# Designing a helical minibinder against a DUF2203 family protein

An arginine on a short strand stands out in this site, offering a charged tip, a long aliphatic stalk and accessible backbone atoms. It belongs to the target, a DUF2203 family protein from Bacteria candidate phyla, and lies beside a helical face that mixes hydrophobic and polar residues. All structures and binding changes here come from a computational model, not from measurement.

Target sequence, possibly one domain of the protein: MERIRNKIFSVEEANHMIPYLTQAMGSLTTMAREIGALQREMKVLGAIESSGATSRNQDVRSLRENEARCARLLEEFRAALQEVASNGCVLRDLDLGLVDFYTMARDRVVCLCWRIGEPRVMHWHPTDEGFSGRRPLAELP

Starting binder: MISLEEVFEIAREILRKLISSLRKLRKSAKSEKDAEIAEIYEKEAEEKLEEFEEIIEEYRERQKGYR

The two are predicted to dock like this:
């Protein structure tokens, strides 16, 4: 019944999101690193358990504790990612820190393009292009 | 660093392992109370996996056409 539609931003609305996005992207990046580190730790523990080199009870307990810790971290990551999306922001690339905002240029939807560290939205691109094709905001039709 | 797609893969792997471990614990529990507790956590983990799968699908859909 109800249709989900992309939010259309003005440049001013997109710029107002930057303080929030700066914090959110930083938190997501930190959590992503922690999740990767935890996965590597769990692979080592799993290899030891499979070899039978250590006590069954201690290694199993440690693996379950790591699984529970990672599950909590994953839920935080998911919730943060969902929050970004629920604000209408389009996370493009976490490593490069890229976020798009849909905007209307004449009769076409295009993307305002922001990279973490930029003090305001200064670029745009067509919806079928990306960061390498972004153009100065002054050129927006 | 670690990409969003890598995090998604790690998330699925970890949650599926957690569900499997909780399911084994539920089935091998020595008391009905322990089995009920494990079942609660098992259902919670299954819900988290479903929610994560929805976010992954939504992300990938938005990436279609992006270059």
């Amino acid at each position: 019944m109800e249709r989900i539609r992309n939010k259309i931003f003005s440049v001013e609305e997109a710029n107002h999101m930057i303080p929030y996005l700066t914090q959110a992207m930083g938190s997501l990046t930190t959590m992503a690193r922690e999740i990767g580190a935890l996965q590597r730790e769990m692979k080592v523990l799993g290899a030891i358990e499979s070899s039978g080199a250590t006590s069954r009870n201690q290694d199993v307990r440690s693996l379950r504790e790591n699984e529970a810790r990672c599950a909590r971290l994953l839920e935080e990551f998911r919730a943060a990612l969902q929050e970004v999306a629920s604000n209408g922001c389009v996370l493009r690339d976490l490593d490069l820190g890229l976020v798009d905002f849909y905007t209307m240029a004449r009769d076409r939807v295009v993307c305002l393009c922001w990279r973490i560290g930029e003090p305001r939205v200064m670029h745009w691109h067509p919806t079928d292009e990306g960061f390498s094709g972004r153009r100065p905001l002054a050129e927006l039709p | 660093m670690i990409s969003l797609e890598e995090v998604f893969e790690i998330a699925r792997e970890i949650l599926r392992k957690l569900i499997s471990s909780l399911r084994k614990l539920r089935k091998s529990a020595k008391s009905e109370k322990d089995a009920e507790i494990a079942e609660i956590y098992e259902k919670e983990a299954e819900e988290k996996l479903e929610e994560f799968e929805e976010i992954i699908e939504e992300y990938r859909e938005r990436q279609k056409g992006y270059r």

The binder has 67 residues and two helices. Helix 1 lies along target Ile35, Gln39, Leu74 and Phe77, while helix 2 passes target Arg78 and reaches the strand arginine, Arg92. Each variant is built on the running best, initially the starting binder, and replacements always refer to binder positions.

## M1W + I2Y + A11M + G65N

The predicted effect of M1W + I2Y + A11M + G65N on binding is neutral. Binder Tyr2 keeps target Ala32 and adds Arg33 and a hydrogen bond to Arg40. Met11 reaches target Ile35 as well as Leu74, Trp1 stays against target Asp95, and Asn65 settles on target Asp128. The extra contacts bring no net benefit, and the starting binder stays.

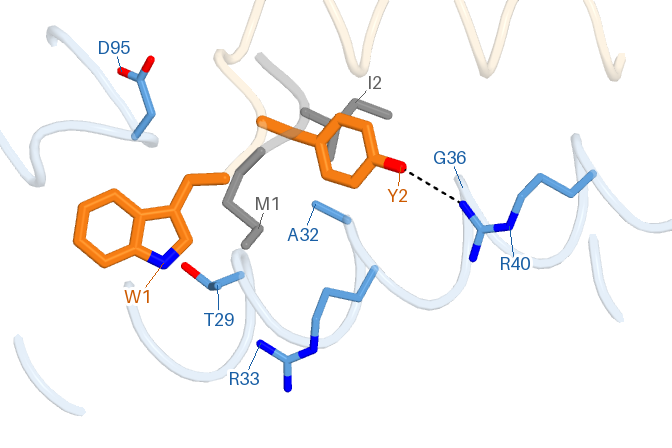
I2Y and M1W near target Ala32, Arg33, Arg40 and Asp95, with old side chains gray, new ones orange and target residues blue. These views use one predicted model apiece and draw its polar contacts as dashes; only those that persist from model to model count as bonds in the text.

## I10N

I10N improves predicted binding to the target. The binder's isoleucine touches target Ile35 and Gln39, whereas asparagine touches only Gln39. Elsewhere, binder Lys17 gains target Met42. An amide may suit the neighbouring glutamine better than a branched hydrocarbon does, though no new hydrogen bond explains the gain. This variant becomes the running best.

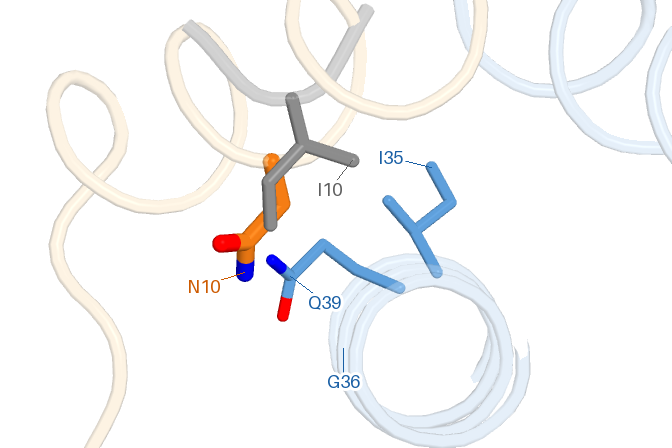
I10N beside target Ile35, Gly36 and Gln39.

## M1Q + E13Q + L18F + E51A

M1Q + E13Q + L18F + E51A makes no appreciable difference to modelled complex formation. Binder Phe18 retains leucine's contacts with target Met42, Glu67 and Cys70 and adds Leu63 and Asn66. Gln13 preserves the hydrogen bond to target Gln39, which evidently needs no charge. Ala51 removes a carboxylate near target Glu75, and Gln1 largely lets go of target Asp95. None is kept.

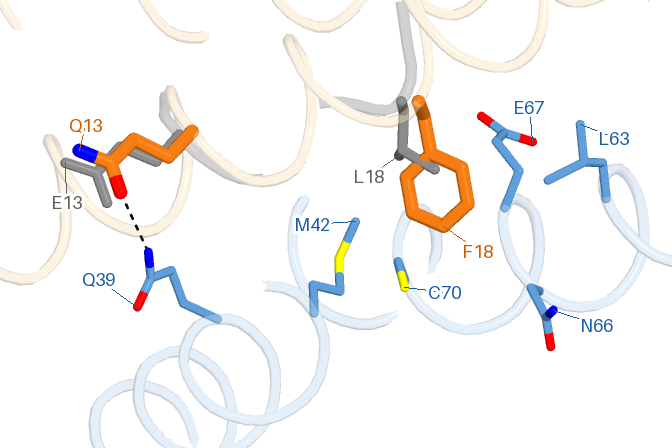
L18F and E13Q with target Gln39, Met42, Leu63, Glu67 and Cys70.

## I14L + L25I + K48F + Y66H

Relative to the running best, I14L + L25I + K48F + Y66H is predicted to bind worse. Binder Leu14 loses target Ile35, and Ile25 gives up target Val60 and Leu63, so branching seems to matter even between isomers. His66 loses target His125 but hydrogen-bonds to the Glu129 backbone, while Phe48 gains target Glu75. The lost packing is a plausible cause, and the set is dropped.

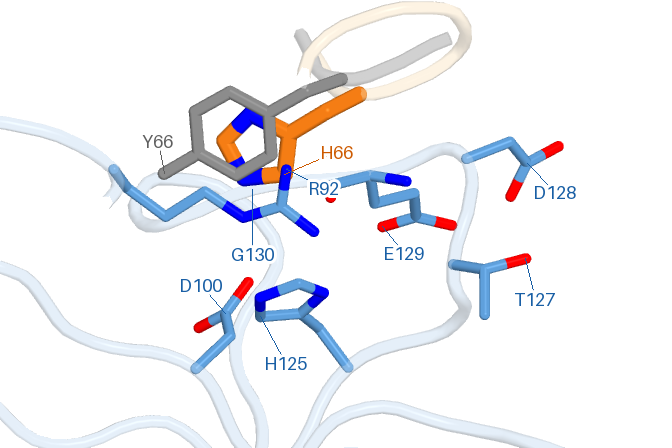
Y66H among target Arg92, His125, Glu129 and Gly130.

## A45Y

Judged against the running best, A45Y has a neutral effect on predicted binding. The binder's alanine has no lasting target contact, and tyrosine reaches target Ala71. Meanwhile binder Ile14 gains target Leu74 and binder Leu25 loses target Val60. A ring resting on a single methyl group probably buries little surface. Ala45 stays.

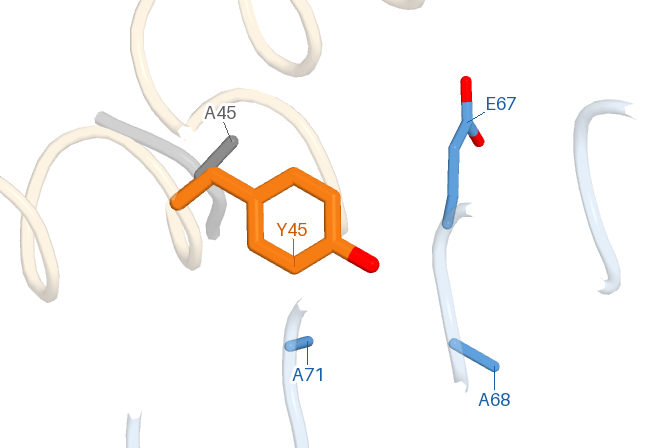
A45Y near target Glu67, Ala68 and Ala71.

## L4M

L4M doesn't move predicted binding. Like leucine, methionine sits against target Phe77, Leu91 and Leu94, and it also reaches Leu81, while binder Val7 loses target Ile35. This hydrophobic patch appears to accept either a branched or a flexible nonpolar chain. Leu4 is retained.

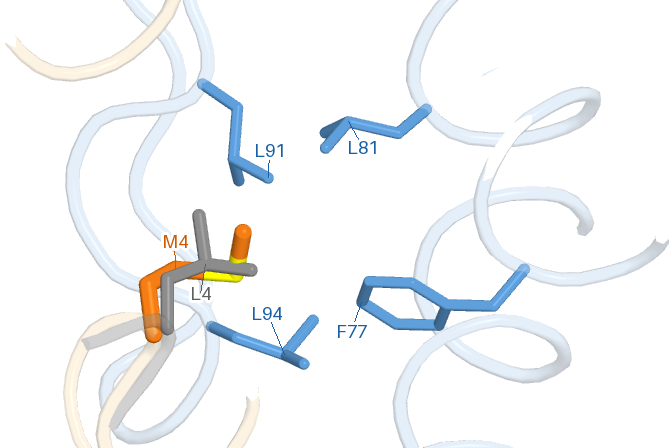
L4M against target Phe77, Leu81, Leu91 and Leu94.

## N10F + A11I + L18E + L25N

For N10F + A11I + L18E + L25N, the computed consequence is a loss of binding. Binder Phe10 adds target Ile35 and Cys70, and Ile11 meets target Leu74. However, Glu18 and Asn25 abandon the contacts of both leucines, and binder Glu13 loses its hydrogen bond to target Gln39. Stripping hydrophobic cover and placing an acid near target Glu67 may outweigh the additions. The variant is discarded.

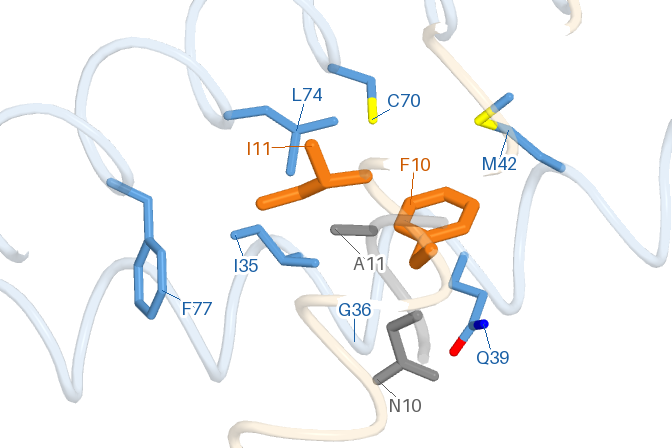
N10F and A11I with target Ile35, Gln39, Cys70 and Leu74.

## L15K + K17R + E61K + Y66N

L15K + K17R + E61K + Y66N is expected to bind worse than the running best. Binder Lys15 trades packing on target Leu74 for a salt bridge with Glu67. Asn66 leaves the target's Arg92 region for Asn6 and Tyr102, Arg17 adds target Lys43, and Lys61 stays clear of the interface. The whole binder shifts, costing Leu4, Val7 and Phe8 a hydrophobic contact each, so blame is hard to assign. Nothing carries forward.

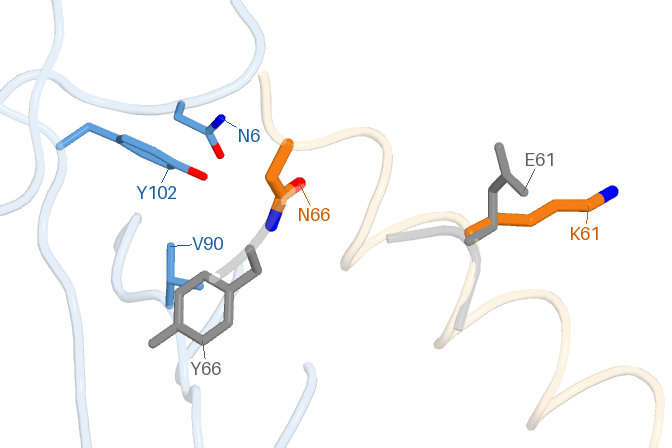
Y66N and E61K with target Asn6, Val90 and Tyr102, the old binder overlaid on the new pose.

## S3T + L22E + I37E + Q63N

The predicted effect of S3T + L22E + I37E + Q63N is an improvement. Binder Glu22 keeps leucine's contact with target Leu63, and both it and the previously unengaged position 37 form salt bridges with target Arg64. Thr3 picks up target Asp95. Asn63 still hydrogen-bonds to target Arg92, but its backbone partner moves from Arg92 to Leu91.

Pairing acids with the arginine may help, despite Glu22 also lying near the target's negative Glu67, but no replacement can be credited alone. All four enter the running best.

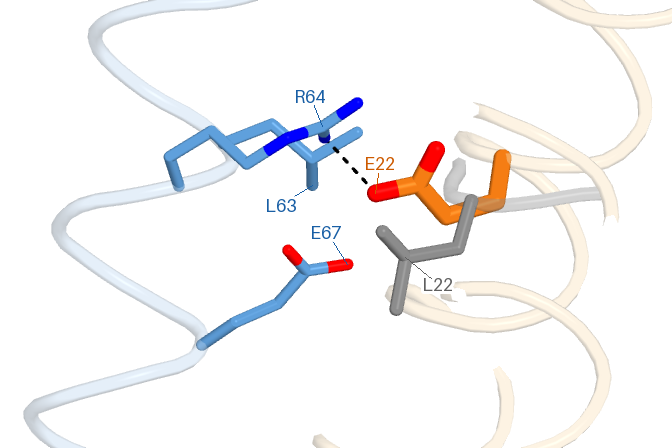
L22E beside target Leu63, Arg64 and Glu67.

## M1K + N10Y + L15R + R67Q

M1K + N10Y + L15R + R67Q leaves predicted binding about where it is. Binder Tyr10 keeps target Gln39 and adds Gly36, so a ring can fit here. Arg15 loses target Cys70 but holds Leu74, presumably through its aliphatic stalk. At the termini, Lys1 meets target Asp95 and Gln67 meets target Glu129. Binder Ile14 and Leu18 shed some packing, perhaps offsetting these additions. The running best stands.

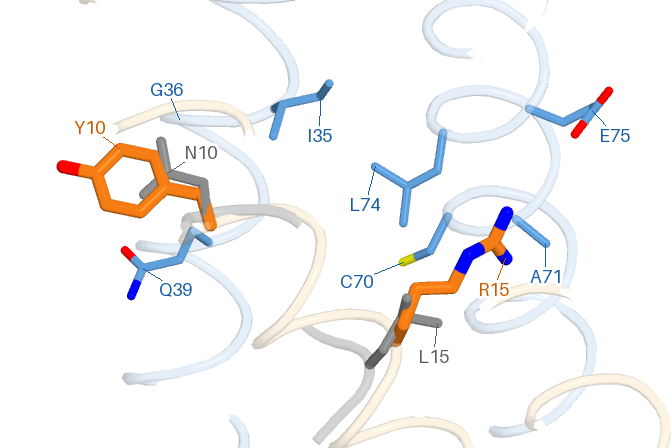
N10Y and L15R with target Gly36, Gln39, Cys70 and Leu74.

## R62W

R62W yields no real difference in modelled binding. Tryptophan retains the binder arginine's contact with target Val90 and adds target Arg5. Either long side chain can apparently cover the valine, and the positive charge seems dispensable. Arg62 remains.

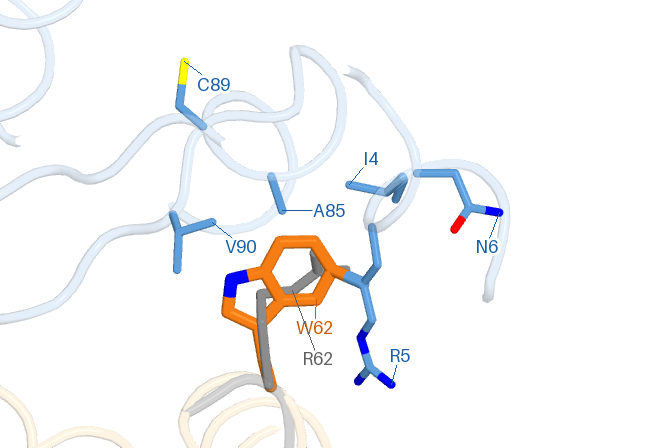
R62W near target Arg5 and Val90.

## I14P + K17V + S21D + S28R

Relative to the running best, I14P + K17V + S21D + S28R is predicted to bind far worse. Binder Pro14 loses target Ile35 and Cys70, and a mid-helix proline cannot donate the usual backbone hydrogen bond. Arg28 forfeits serine's hydrogen bond to target Arg56, whose charge it shares, and binder Leu25 loses its backbone bond to that residue. Val17 and Asp21 keep target Met42 and Leu63, respectively. Proline is the leading suspect, though it is not tested alone. The set is rejected.

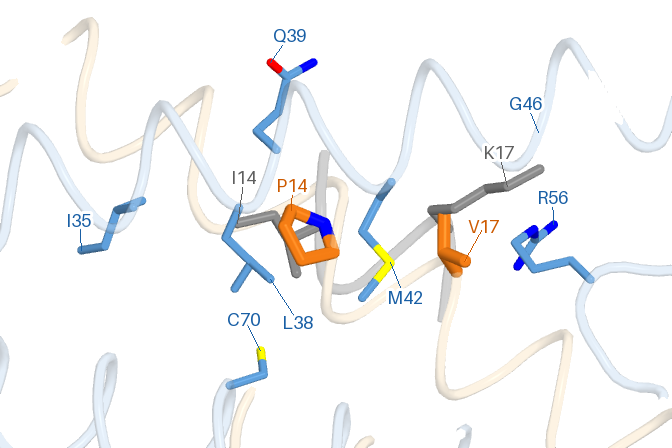
I14P and K17V with target Ile35, Leu38, Gln39, Met42 and Cys70.

## K17R + L18H + Y41K + Y66F

The computed effect of K17R + L18H + Y41K + Y66F on binding is neutral. Binder Phe66 stays on target Arg92 and Gly130 without tyrosine's hydrogen bond to the Phe131 backbone, suggesting that the ring matters more than the hydroxyl. His18 loses target Met42 but holds Glu67 and Cys70. Arg17 adds target Lys43, and Lys41 keeps target Arg64 while losing Glu67. None is adopted.

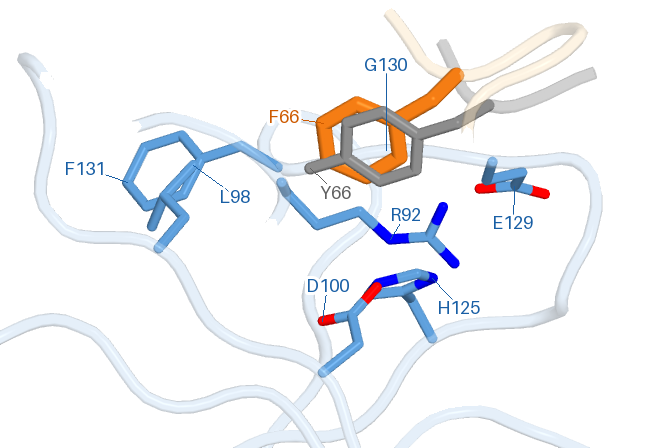
Y66F among target Arg92, Gly130 and Phe131.

## E22N

E22N doesn't shift predicted binding. Asparagine gives up the salt bridge to target Arg64 and the packing on Leu63, but hydrogen-bonds to both Arg64 and Glu67. An amide both donates and accepts hydrogen bonds, so losing an attraction may be balanced by removing the repulsion from target Glu67. Glu22 stays.

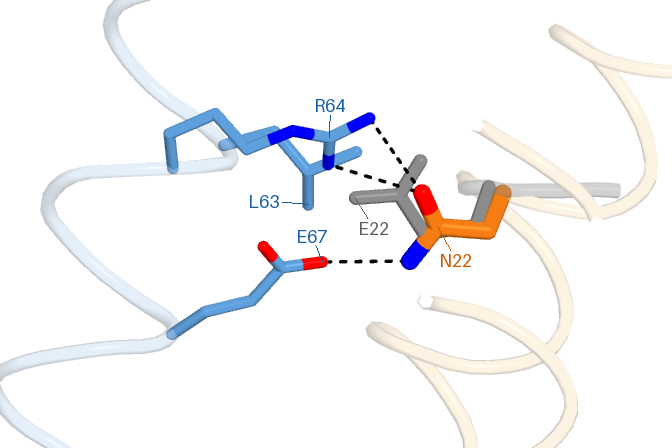
E22N with target Leu63, Arg64 and Glu67.

## E22Q

With E22Q, modelled complex formation is essentially unchanged. The longer amide keeps target Leu63 and hydrogen-bonds to Glu67, but loses Arg64. Together with E22N, this suggests that the salt bridge from binder position 22 is not essential. Glu22 again remains.

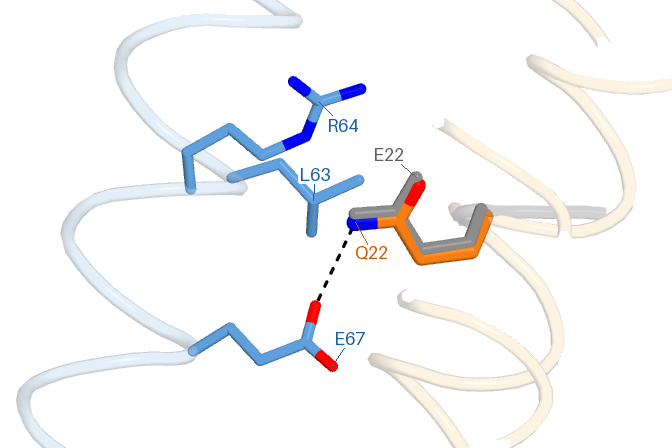
E22Q with target Leu63, Arg64 and Glu67.

## L18N + E22N + Y59R + Y66V

L18N + E22N + Y59R + Y66V is expected to bind worse than the running best. Binder Asn18 only grazes the surface that leucine covers. Val66 keeps target Arg92 but loses Gly130 and the Phe131 hydrogen bond. Arg59 bonds to the backbone of target Leu91 as well as Arg92, and Asn22 behaves as it does alone, where it is neutral. The smaller residues at 18 and 66 are therefore plausible causes. The variant is set aside.

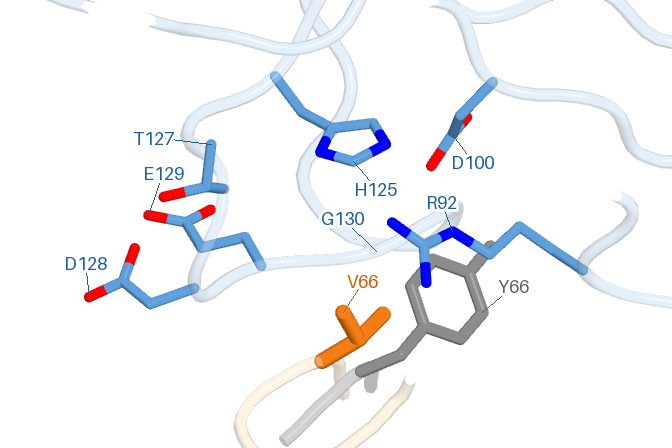
Y66V near target Arg92, Glu129 and Gly130.

## E13D + K17V + A29M + I55V

Judged against the running best, E13D + K17V + A29M + I55V is neutral for predicted binding. Binder Asp13 touches target Gln39 without glutamate's hydrogen bond. Val17 and Val55 preserve contact with target Met42 and Arg78, respectively, and Met29, like alanine, only brushes target Arg56. Shorter side chains seem adequate at 13, 17 and 55. These replacements are not kept.

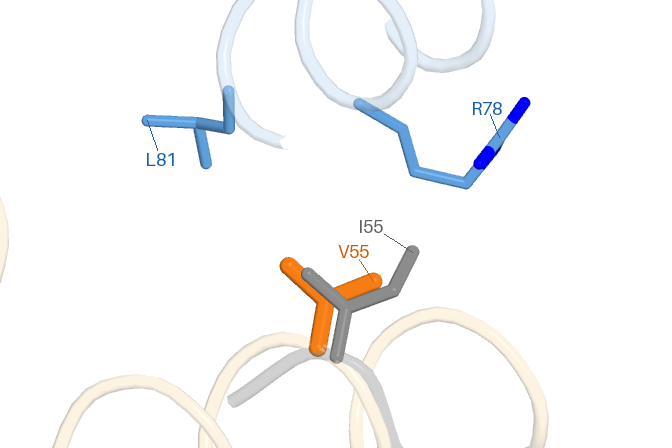
I55V beside target Arg78 and Leu81.

## The resulting design

The overall best carries S3T + I10N + L22E + I37E + Q63N. Its modelled interface is confident, and it is predicted to bind far better than the starting binder.

Final sequence: MITLEEVFENAREILRKLISSERKLRKSAKSEKDAEEAEIYEKEAEEKLEEFEEIIEEYRERNKGYR

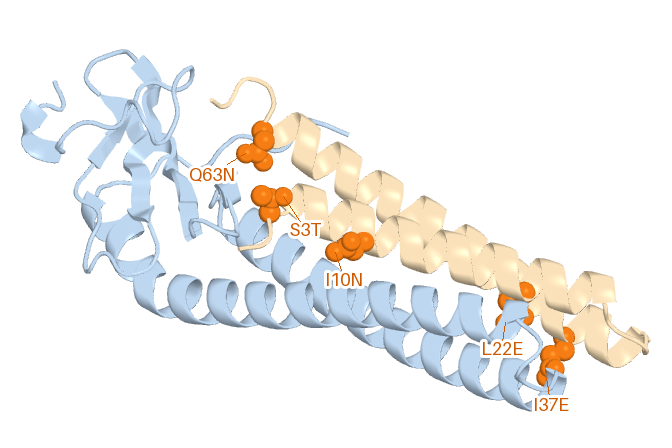
The final complex, with the target pale blue, the binder pale orange and side chains that differ from the start as orange spheres.

## What this target wants

The predictions favor a hydrophobic stripe along binder helix 1. Leucine or methionine at position 4 covers target Phe77, Leu91 and Leu94, supported by binder Val7 and Phe8. Isoleucine at 14 spans target Ile35, Leu38, Met42 and Cys70. Position 18 takes leucine or a ring over target Glu67 and Cys70, and leucine at 25 covers target Val60.

Polar residues suit the margins. Asparagine at binder position 10, beside target Gln39, is the only replacement predicted to help on its own. Position 22 accepts glutamate or an amide between target Arg64 and Glu67, while binder Glu37 pairs with target Arg64 and binder Ser28 bonds to target Arg56. At the strand, binder Tyr59 and Asn63 hydrogen-bond to the target backbone, and tyrosine or phenylalanine at 66 rests on target Arg92.

The predictions argue against proline at 14, glutamate or asparagine at 18, giving up leucine at 25, and histidine or small residues at 66, although each is tested only alongside other replacements. Extra bulk at positions such as 45 and 62 adds contacts without improving predicted binding.